User: What chemical problem does this site on an FHA domain-containing protein from Microbacteriaceae pose for a nanobody?

Target: MDANERFLLQFSTGDSYAVRGGGLLGRHPAADPGTTATHLIRVPDAGRSVSKTHLQFGIDDGEFWILDRHSGNGTVLWAPGESPVRCEPGRRYRAPRGSRVEVGEQFFLLD

Starting nanobody: QVQLQESGGGLVQAGGSLRLSCAASGNDSSYIFDGWYRQAPGKEREFVAAIDKRGLTNYADSVKGRFTISRDNAKNTVYLQMNSLKPEDTAVYYCASEFGKYWGQGTQVTVSS

Computed backbone of the complex, before any changes:
């Protein structure tokens, strides 16, 4: 499998997901009418700190990006060697491999 | 409101060590520490190290292996242990919280050759 074709999201819940394109993640993610999402990732979250549709992601030119979907508790990006950033809702952020992405009280490691 | 106070800076010879502290106080019960940053004269402020509430750490490449960040949640204090110091580490060191909403006043670290 070509590394540029996929990323692995390893969640704090113990679950892992391989993605090859854009998608949504959250407690109960649902695509907006008329939009196309390749992946819908459900994040188990007993504490309800993760929004129903929390984060959008995609892959452009082999680079993973994230976009906070106006979540209740926000999204924090920890890129390797860089300071943590609270993501501005609606703005795309490039996330290199090795990044940690916090979605509420859960997180995933990007590989 | 959160107030941050750095301490522990000073003058040290190259190869030496210093330990910085960042204490948080305020009338809000929440404290969220982002990390340590530094600014040398004529340069932009740069990231040094961060620690999250669960203890995960991140370091700038220039300090990895020499600096160690740690926290004491009971004291609302974060520490930066700086070993094998180099003249290039000379800077004012700042701590920040709430993703840069609150900053300390800074503590000077000077490493002589």

Reply: It mixes greasy surface, exposed backbone and opposite charges. The target's strands carry Val76, Trp78, Arg100 and Glu102, while loops supply Ala79 through Arg86, and Glu105. Numbering is sequential along each chain, not an antibody scheme. All structures and binding changes here are computed, not measured.

User: Each nanobody mutant is compared with the parent, the best design so far. What is the consequence of serine in place of Arg54 with tyrosine in place of Phe99?

Reply: Greatly reduced predicted binding. In the parent, Arg54 hydrogen-bonds to the target's Glu105 backbone, and Phe99 rests against its Val76, Pro84, Val85 and Arg86. The mutant has no reliable placement, and either mutation could be responsible.

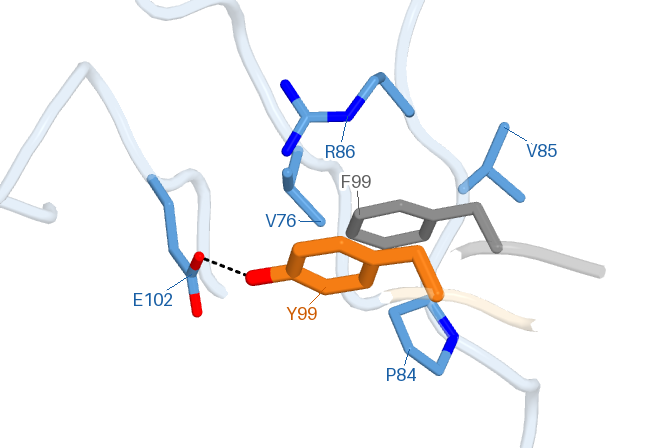
Tyrosine in place of Phe99 near Val76, Pro84 and Arg86, with the old side chain gray, the new orange and target residues blue. These views use one predicted model apiece and draw its polar contacts as dashes; the discussion ignores those that don't recur across predictions.

User: Is threonine in place of Ala50 likely to make the binder stickier?

Reply: No, likely far less sticky, with no dependable pose. Ala50 nestles against the target's Trp78 and Pro84, probably leaving little room for a branched, polar side chain.

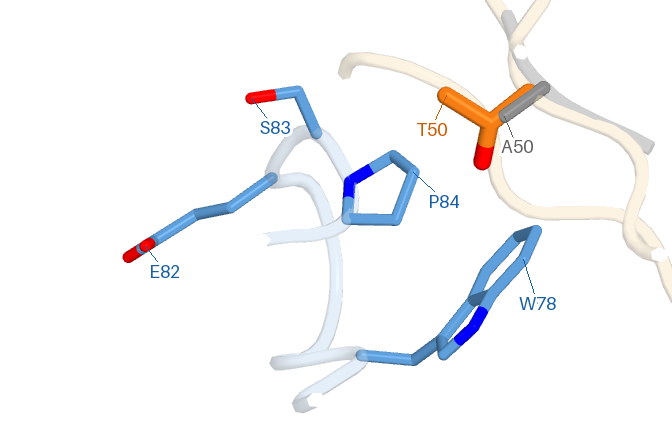
Threonine in place of Ala50, overlaid on the parent's pose near Trp78 and Pro84.

User: True or false: methionine in place of Asp52 with glycine in place of Phe99 would outperform the parent.

Reply: False, it is predicted to underperform badly. Asp52's salt bridge to the target's Arg100 and Phe99's ring disappear together, and no convincing complex emerges to separate their effects.

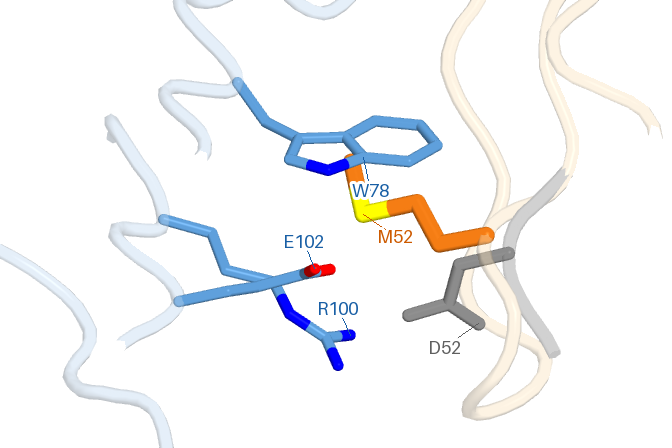
Methionine in place of Asp52, overlaid on the parent's pose near Trp78, Arg100 and Glu102.

User: What follows from valine in place of Ile51 with methionine in place of Asn58?

Reply: Much weaker predicted binding, and an uncertain pose. Ile51 only grazes the target's Trp78, but Asn58 hydrogen-bonds to the target backbone at Ala79, Gly81 and Glu82. Methionine cannot replace that amide, making it the likelier cause.

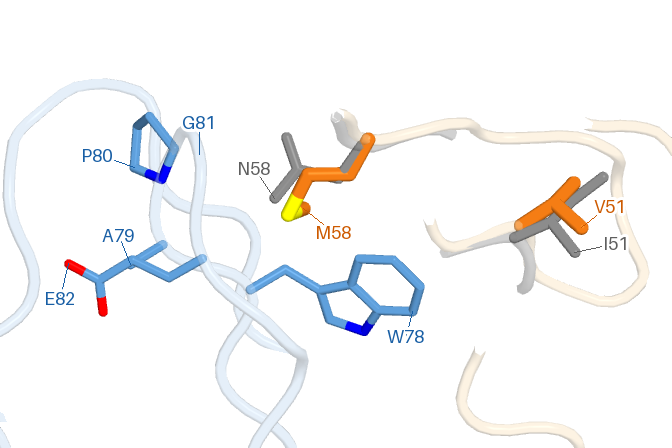
Valine in place of Ile51 and methionine in place of Asn58, overlaid on the parent's pose beside Trp78 through Glu82.

User: Would serine in place of Arg54 with phenylalanine in place of Tyr59 be stickier?

Reply: No, likely far less sticky, without a settled pose. Tyr59 hardly reaches the target's Gly81. Both mutants carrying Ser54 fare poorly, which casts suspicion on it without isolating it.

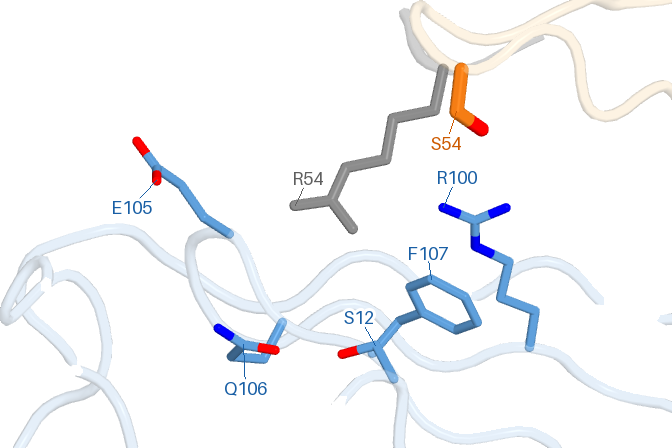
Serine in place of Arg54, overlaid on the parent's pose near Arg100, Glu105 and Phe107.

User: True or false: leucine in place of Ala50 with tryptophan in place of Phe99 would beat the parent.

Reply: False, it is expected to fall far behind, and cannot be placed reliably. Both side chains grow beside the target's Pro84, so crowding is plausible.

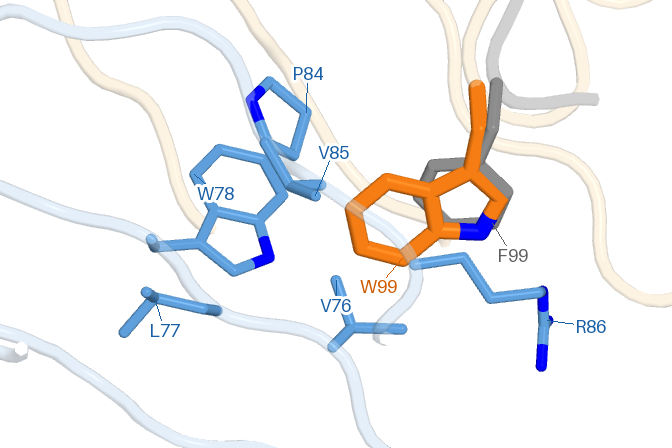
Tryptophan in place of Phe99, overlaid on the parent's pose near Val76, Pro84 and Arg86.

User: How does glutamate in place of Asp52 with isoleucine in place of Leu56 affect binding?

Reply: Predicted binding drops sharply, leaving no credible pose. Both original residues meet the target's Arg100. A longer acid might approach its like-charged Glu102, or isoleucine's earlier branch might fit poorly.

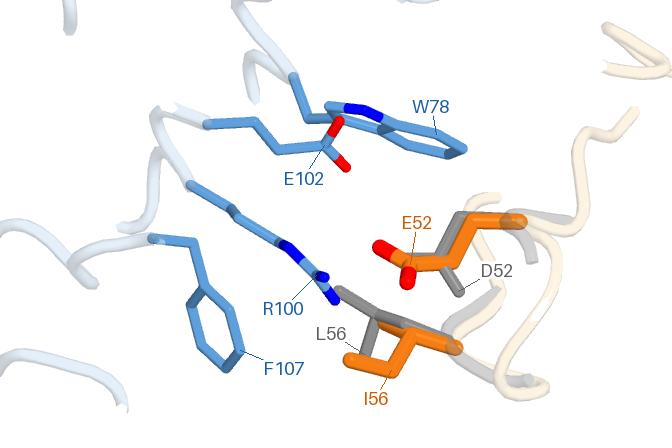
Glutamate in place of Asp52 and isoleucine in place of Leu56, overlaid on the parent's pose near Arg100 and Glu102.

User: Is asparagine in place of Ile32 likely to be stickier?

Reply: Yes, likely stickier, and this mutant becomes the parent. Neither side chain at this CDR1 position touches the target consistently, so contacts do not explain the gain.

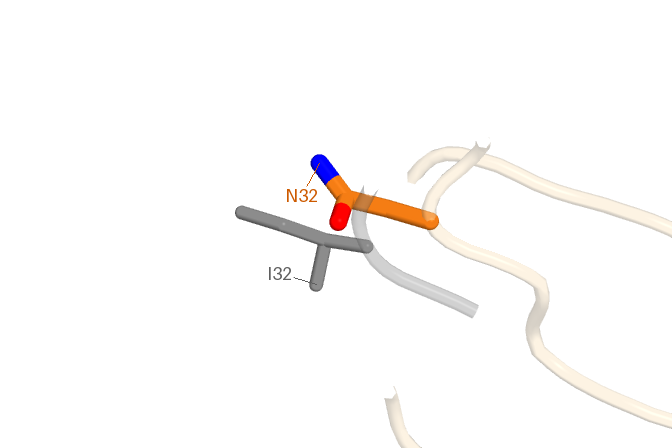
Asparagine in place of Ile32, with no target residue close enough to draw.

User: True or false: threonine in place of Phe99 would outperform this parent.

Reply: False, they are predicted to roughly tie, so Phe99 stays. Threonine gives up the ring's contacts but hydrogen-bonds to the target's Pro84 backbone. The binder's Phe33 now meets the target's Val76, Trp78 and Pro84, perhaps compensating.

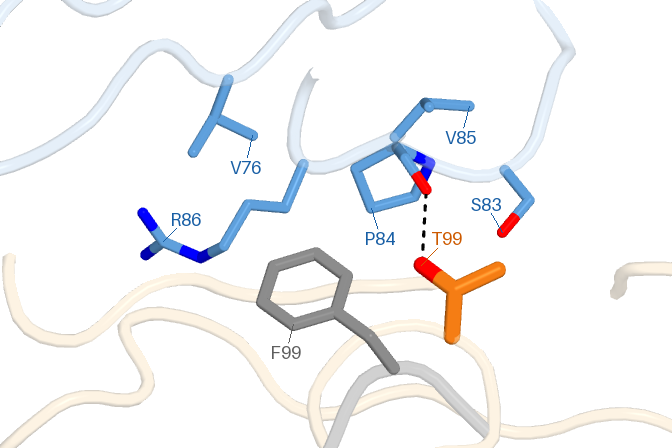
Threonine in place of Phe99 near Val76, Pro84 and Arg86.

User: What results from isoleucine in place of Leu56 with tryptophan in place of Phe99?

Reply: Greatly reduced predicted binding, with no trustworthy pose. In this parent, Leu56 lies against the target's Trp78 and Arg100, while Phe99 covers the Val76 patch. Either fit could be disturbed, since neither mutation appears alone.

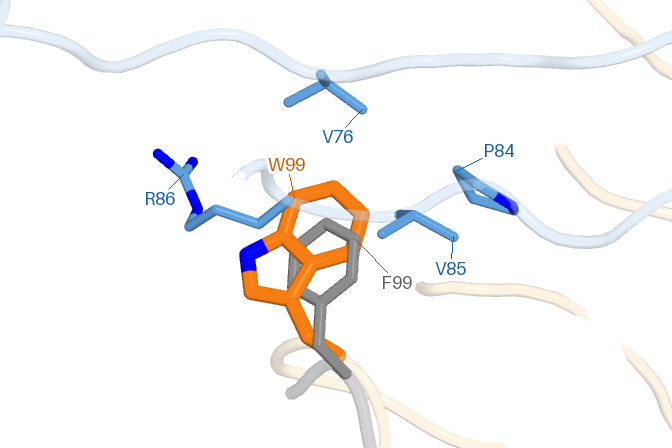
Tryptophan in place of Phe99 near Val76, Pro84, Val85 and Arg86.

User: Would asparagine in place of Asp52 with phenylalanine in place of Leu56 be stickier?

Reply: Yes, likely stickier, and both are carried forward. In the parent, Asp52 no longer pairs with the target's Arg100 and sits near its negative Glu102. Neutral Asn52 hydrogen-bonds to that glutamate instead. Phe56 keeps leucine's contacts with Trp78 and Arg100, offering a flat ring that suits both.

The binder's Arg54 also moves away from the like-charged Arg100, switching its salt bridge from Glu102 to Glu105. Better charge matching may help, but neither mutation can take sole credit.

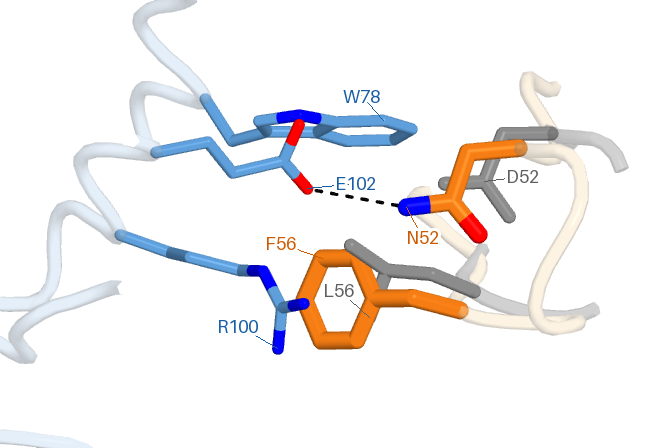
Asparagine in place of Asp52 and phenylalanine in place of Leu56 near Trp78, Arg100 and Glu102.

User: True or false: glycine in place of Asn52 with arginine in place of Glu98 would beat the new parent.

Reply: False, it is predicted to do far worse, with no clear pose. Glycine removes the side chain that meets the target's Trp78 and Glu102. Glu98 has no lasting target contact, though reversing its charge could matter indirectly.

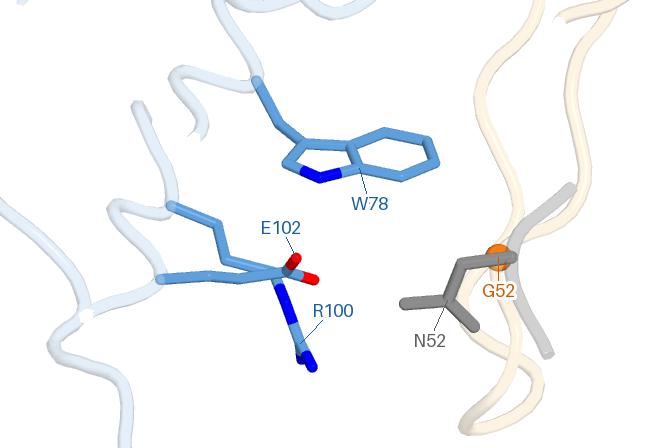
Glycine in place of Asn52, overlaid on the parent's pose near Trp78, Arg100 and Glu102.

User: What is the consequence of tryptophan in place of Phe56 with histidine in place of Tyr59?

Reply: Essentially unaltered predicted binding, so the parent stands. Trp56 additionally reaches the target's Glu102 and Phe107, and the binder's Thr57 backbone and Asn58 gain hydrogen bonds to Arg100. However, Asn52's hydrogen bond and Arg54's salt bridge vanish, possibly cancelling the gains. His59 remains peripheral.

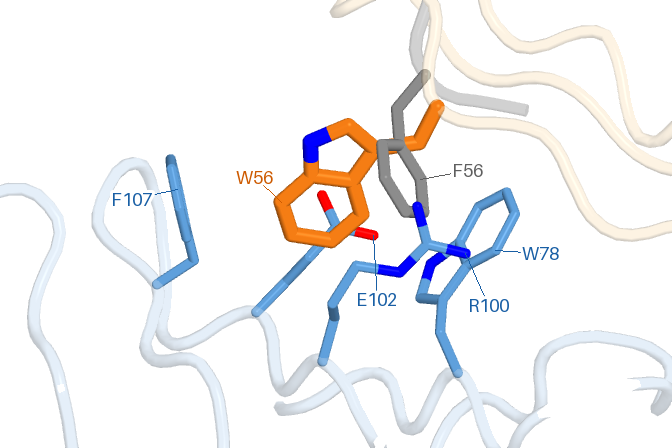
Tryptophan in place of Phe56 near Trp78, Arg100, Glu102 and Phe107.

User: Is serine in place of Thr57 likely to be stickier?

Reply: No, likely about unchanged, and it is not kept. Either residue only brushes the target's Trp78, so the lost methyl group probably contributes little.

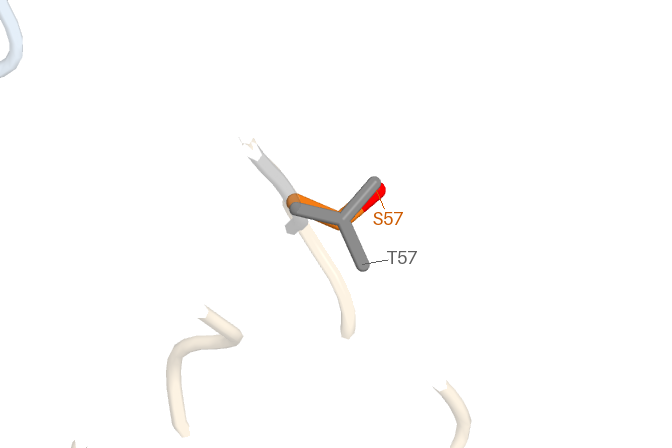
Serine in place of Thr57, with no target residue close enough to draw.

User: True or false: tyrosine in place of Arg54 would outperform the parent.

Reply: False, a near tie is predicted, and Arg54 stays. Tyrosine loses the salt bridge and backbone hydrogen bond to the target's Glu105, scarcely touching it. Those bonds therefore seem dispensable in this parent, and their loss alone may not explain the serine mutants.

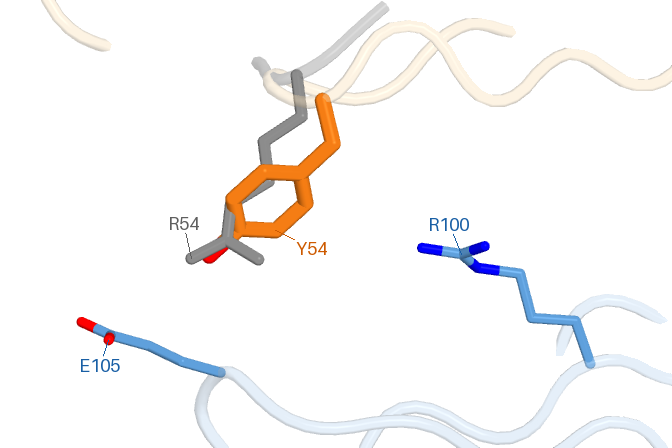
Tyrosine in place of Arg54 near Arg100 and Glu105.

User: What follows from lysine in place of Asn58 with tryptophan in place of Tyr59?

Reply: Much weaker predicted binding, with the pose unresolved. Lysine is longer and charged, and probably cannot reproduce Asn58's bonds to the target backbone at Ala79 and Glu82. Tryptophan's bulk near the target's Gly81 may also contribute.

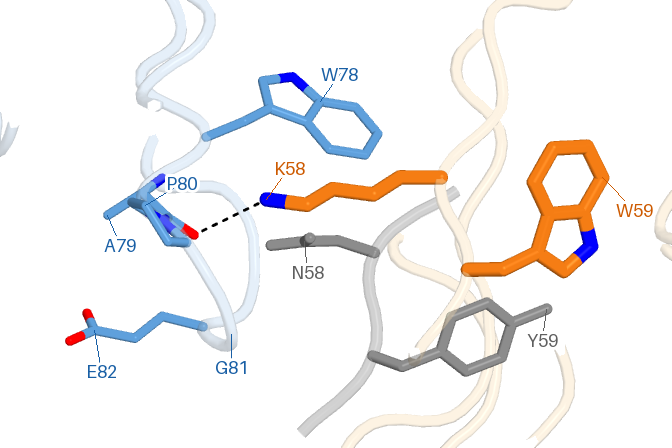
Lysine in place of Asn58 and tryptophan in place of Tyr59 beside Trp78 through Glu82.

User: Would tryptophan in place of Ala50 be stickier?

Reply: No, likely far less sticky, with no reliable docking. Every larger residue tried here accompanies a steep predicted loss, suggesting a tight space against the target's Trp78 and Pro84.

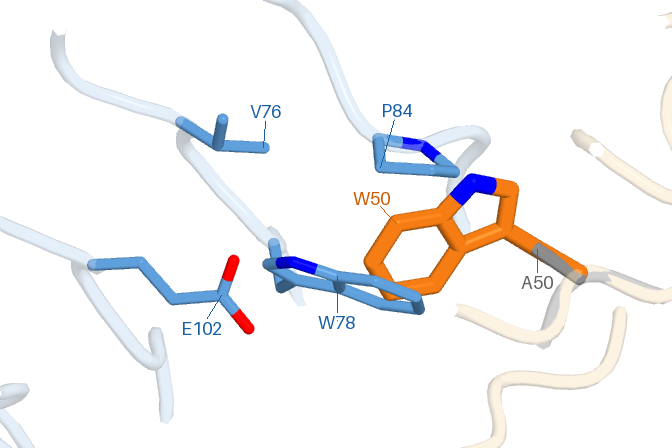
Tryptophan in place of Ala50, overlaid on the parent's pose near Trp78 and Pro84.

User: True or false: methionine in place of Asn58, alone, would beat the parent.

Reply: False, it is predicted to underperform, though less drastically than the paired mutants at this position. Methionine keeps contact with the target's Trp78 and adds Pro80, but loses the hydrogen bonds to Ala79 and Glu82. Greasy contact apparently cannot make up for them.

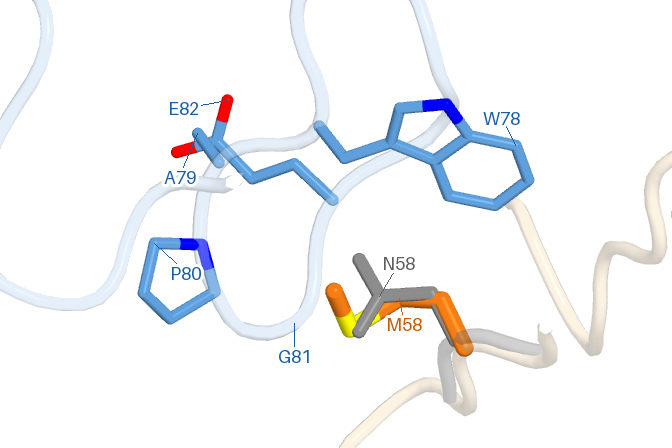
Methionine in place of Asn58 beside Trp78 through Glu82.

User: Which design comes out best?

Reply: The one with asparagine in place of Ile32, asparagine in place of Asp52 and phenylalanine in place of Leu56. Its predicted binding is far better than the start's, with moderate confidence in the modelled interface.

Its sequence: QVQLQESGGGLVQAGGSLRLSCAASGNDSSYNFDGWYRQAPGKEREFVAAINKRGFTNYADSVKGRFTISRDNAKNTVYLQMNSLKPEDTAVYYCASEFGKYWGQGTQVTVSS

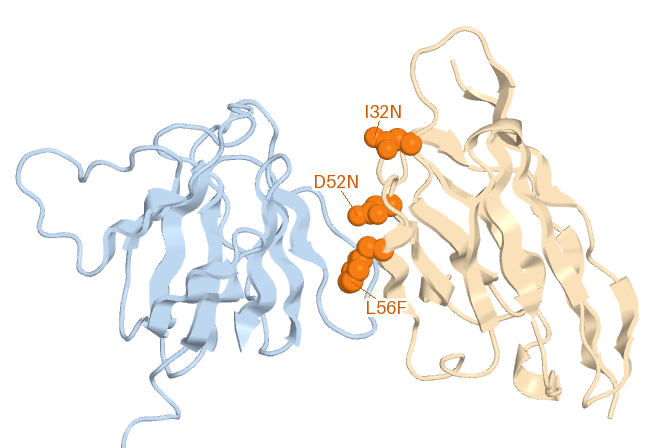
The whole final complex, target pale blue and binder pale orange, with changed side chains as orange spheres.

User: What does this target want from a binder?

Reply: The predictions favor surrounding the target's Trp78 with CDR2: a small alanine at 50, an asparagine at 58 to bond the loop backbone, and a neutral amide at 52 facing Glu102, combined with an aromatic ring at 56 against Arg100. Phe99 covers the Val76 and Pro84 patch, though threonine does about as well, and position 54 accepts arginine or tyrosine. Framework residues Tyr37 and Phe47, never varied, meet the target's loop around Ser83. Away from the interface, asparagine is favored over isoleucine at 32.

The predictions argue against enlarging Ala50 or replacing Asn58's amide. Ser54, Ile56, Trp99 and the other replacements at 52 and 99 also deserve caution, although they fare poorly only in combinations.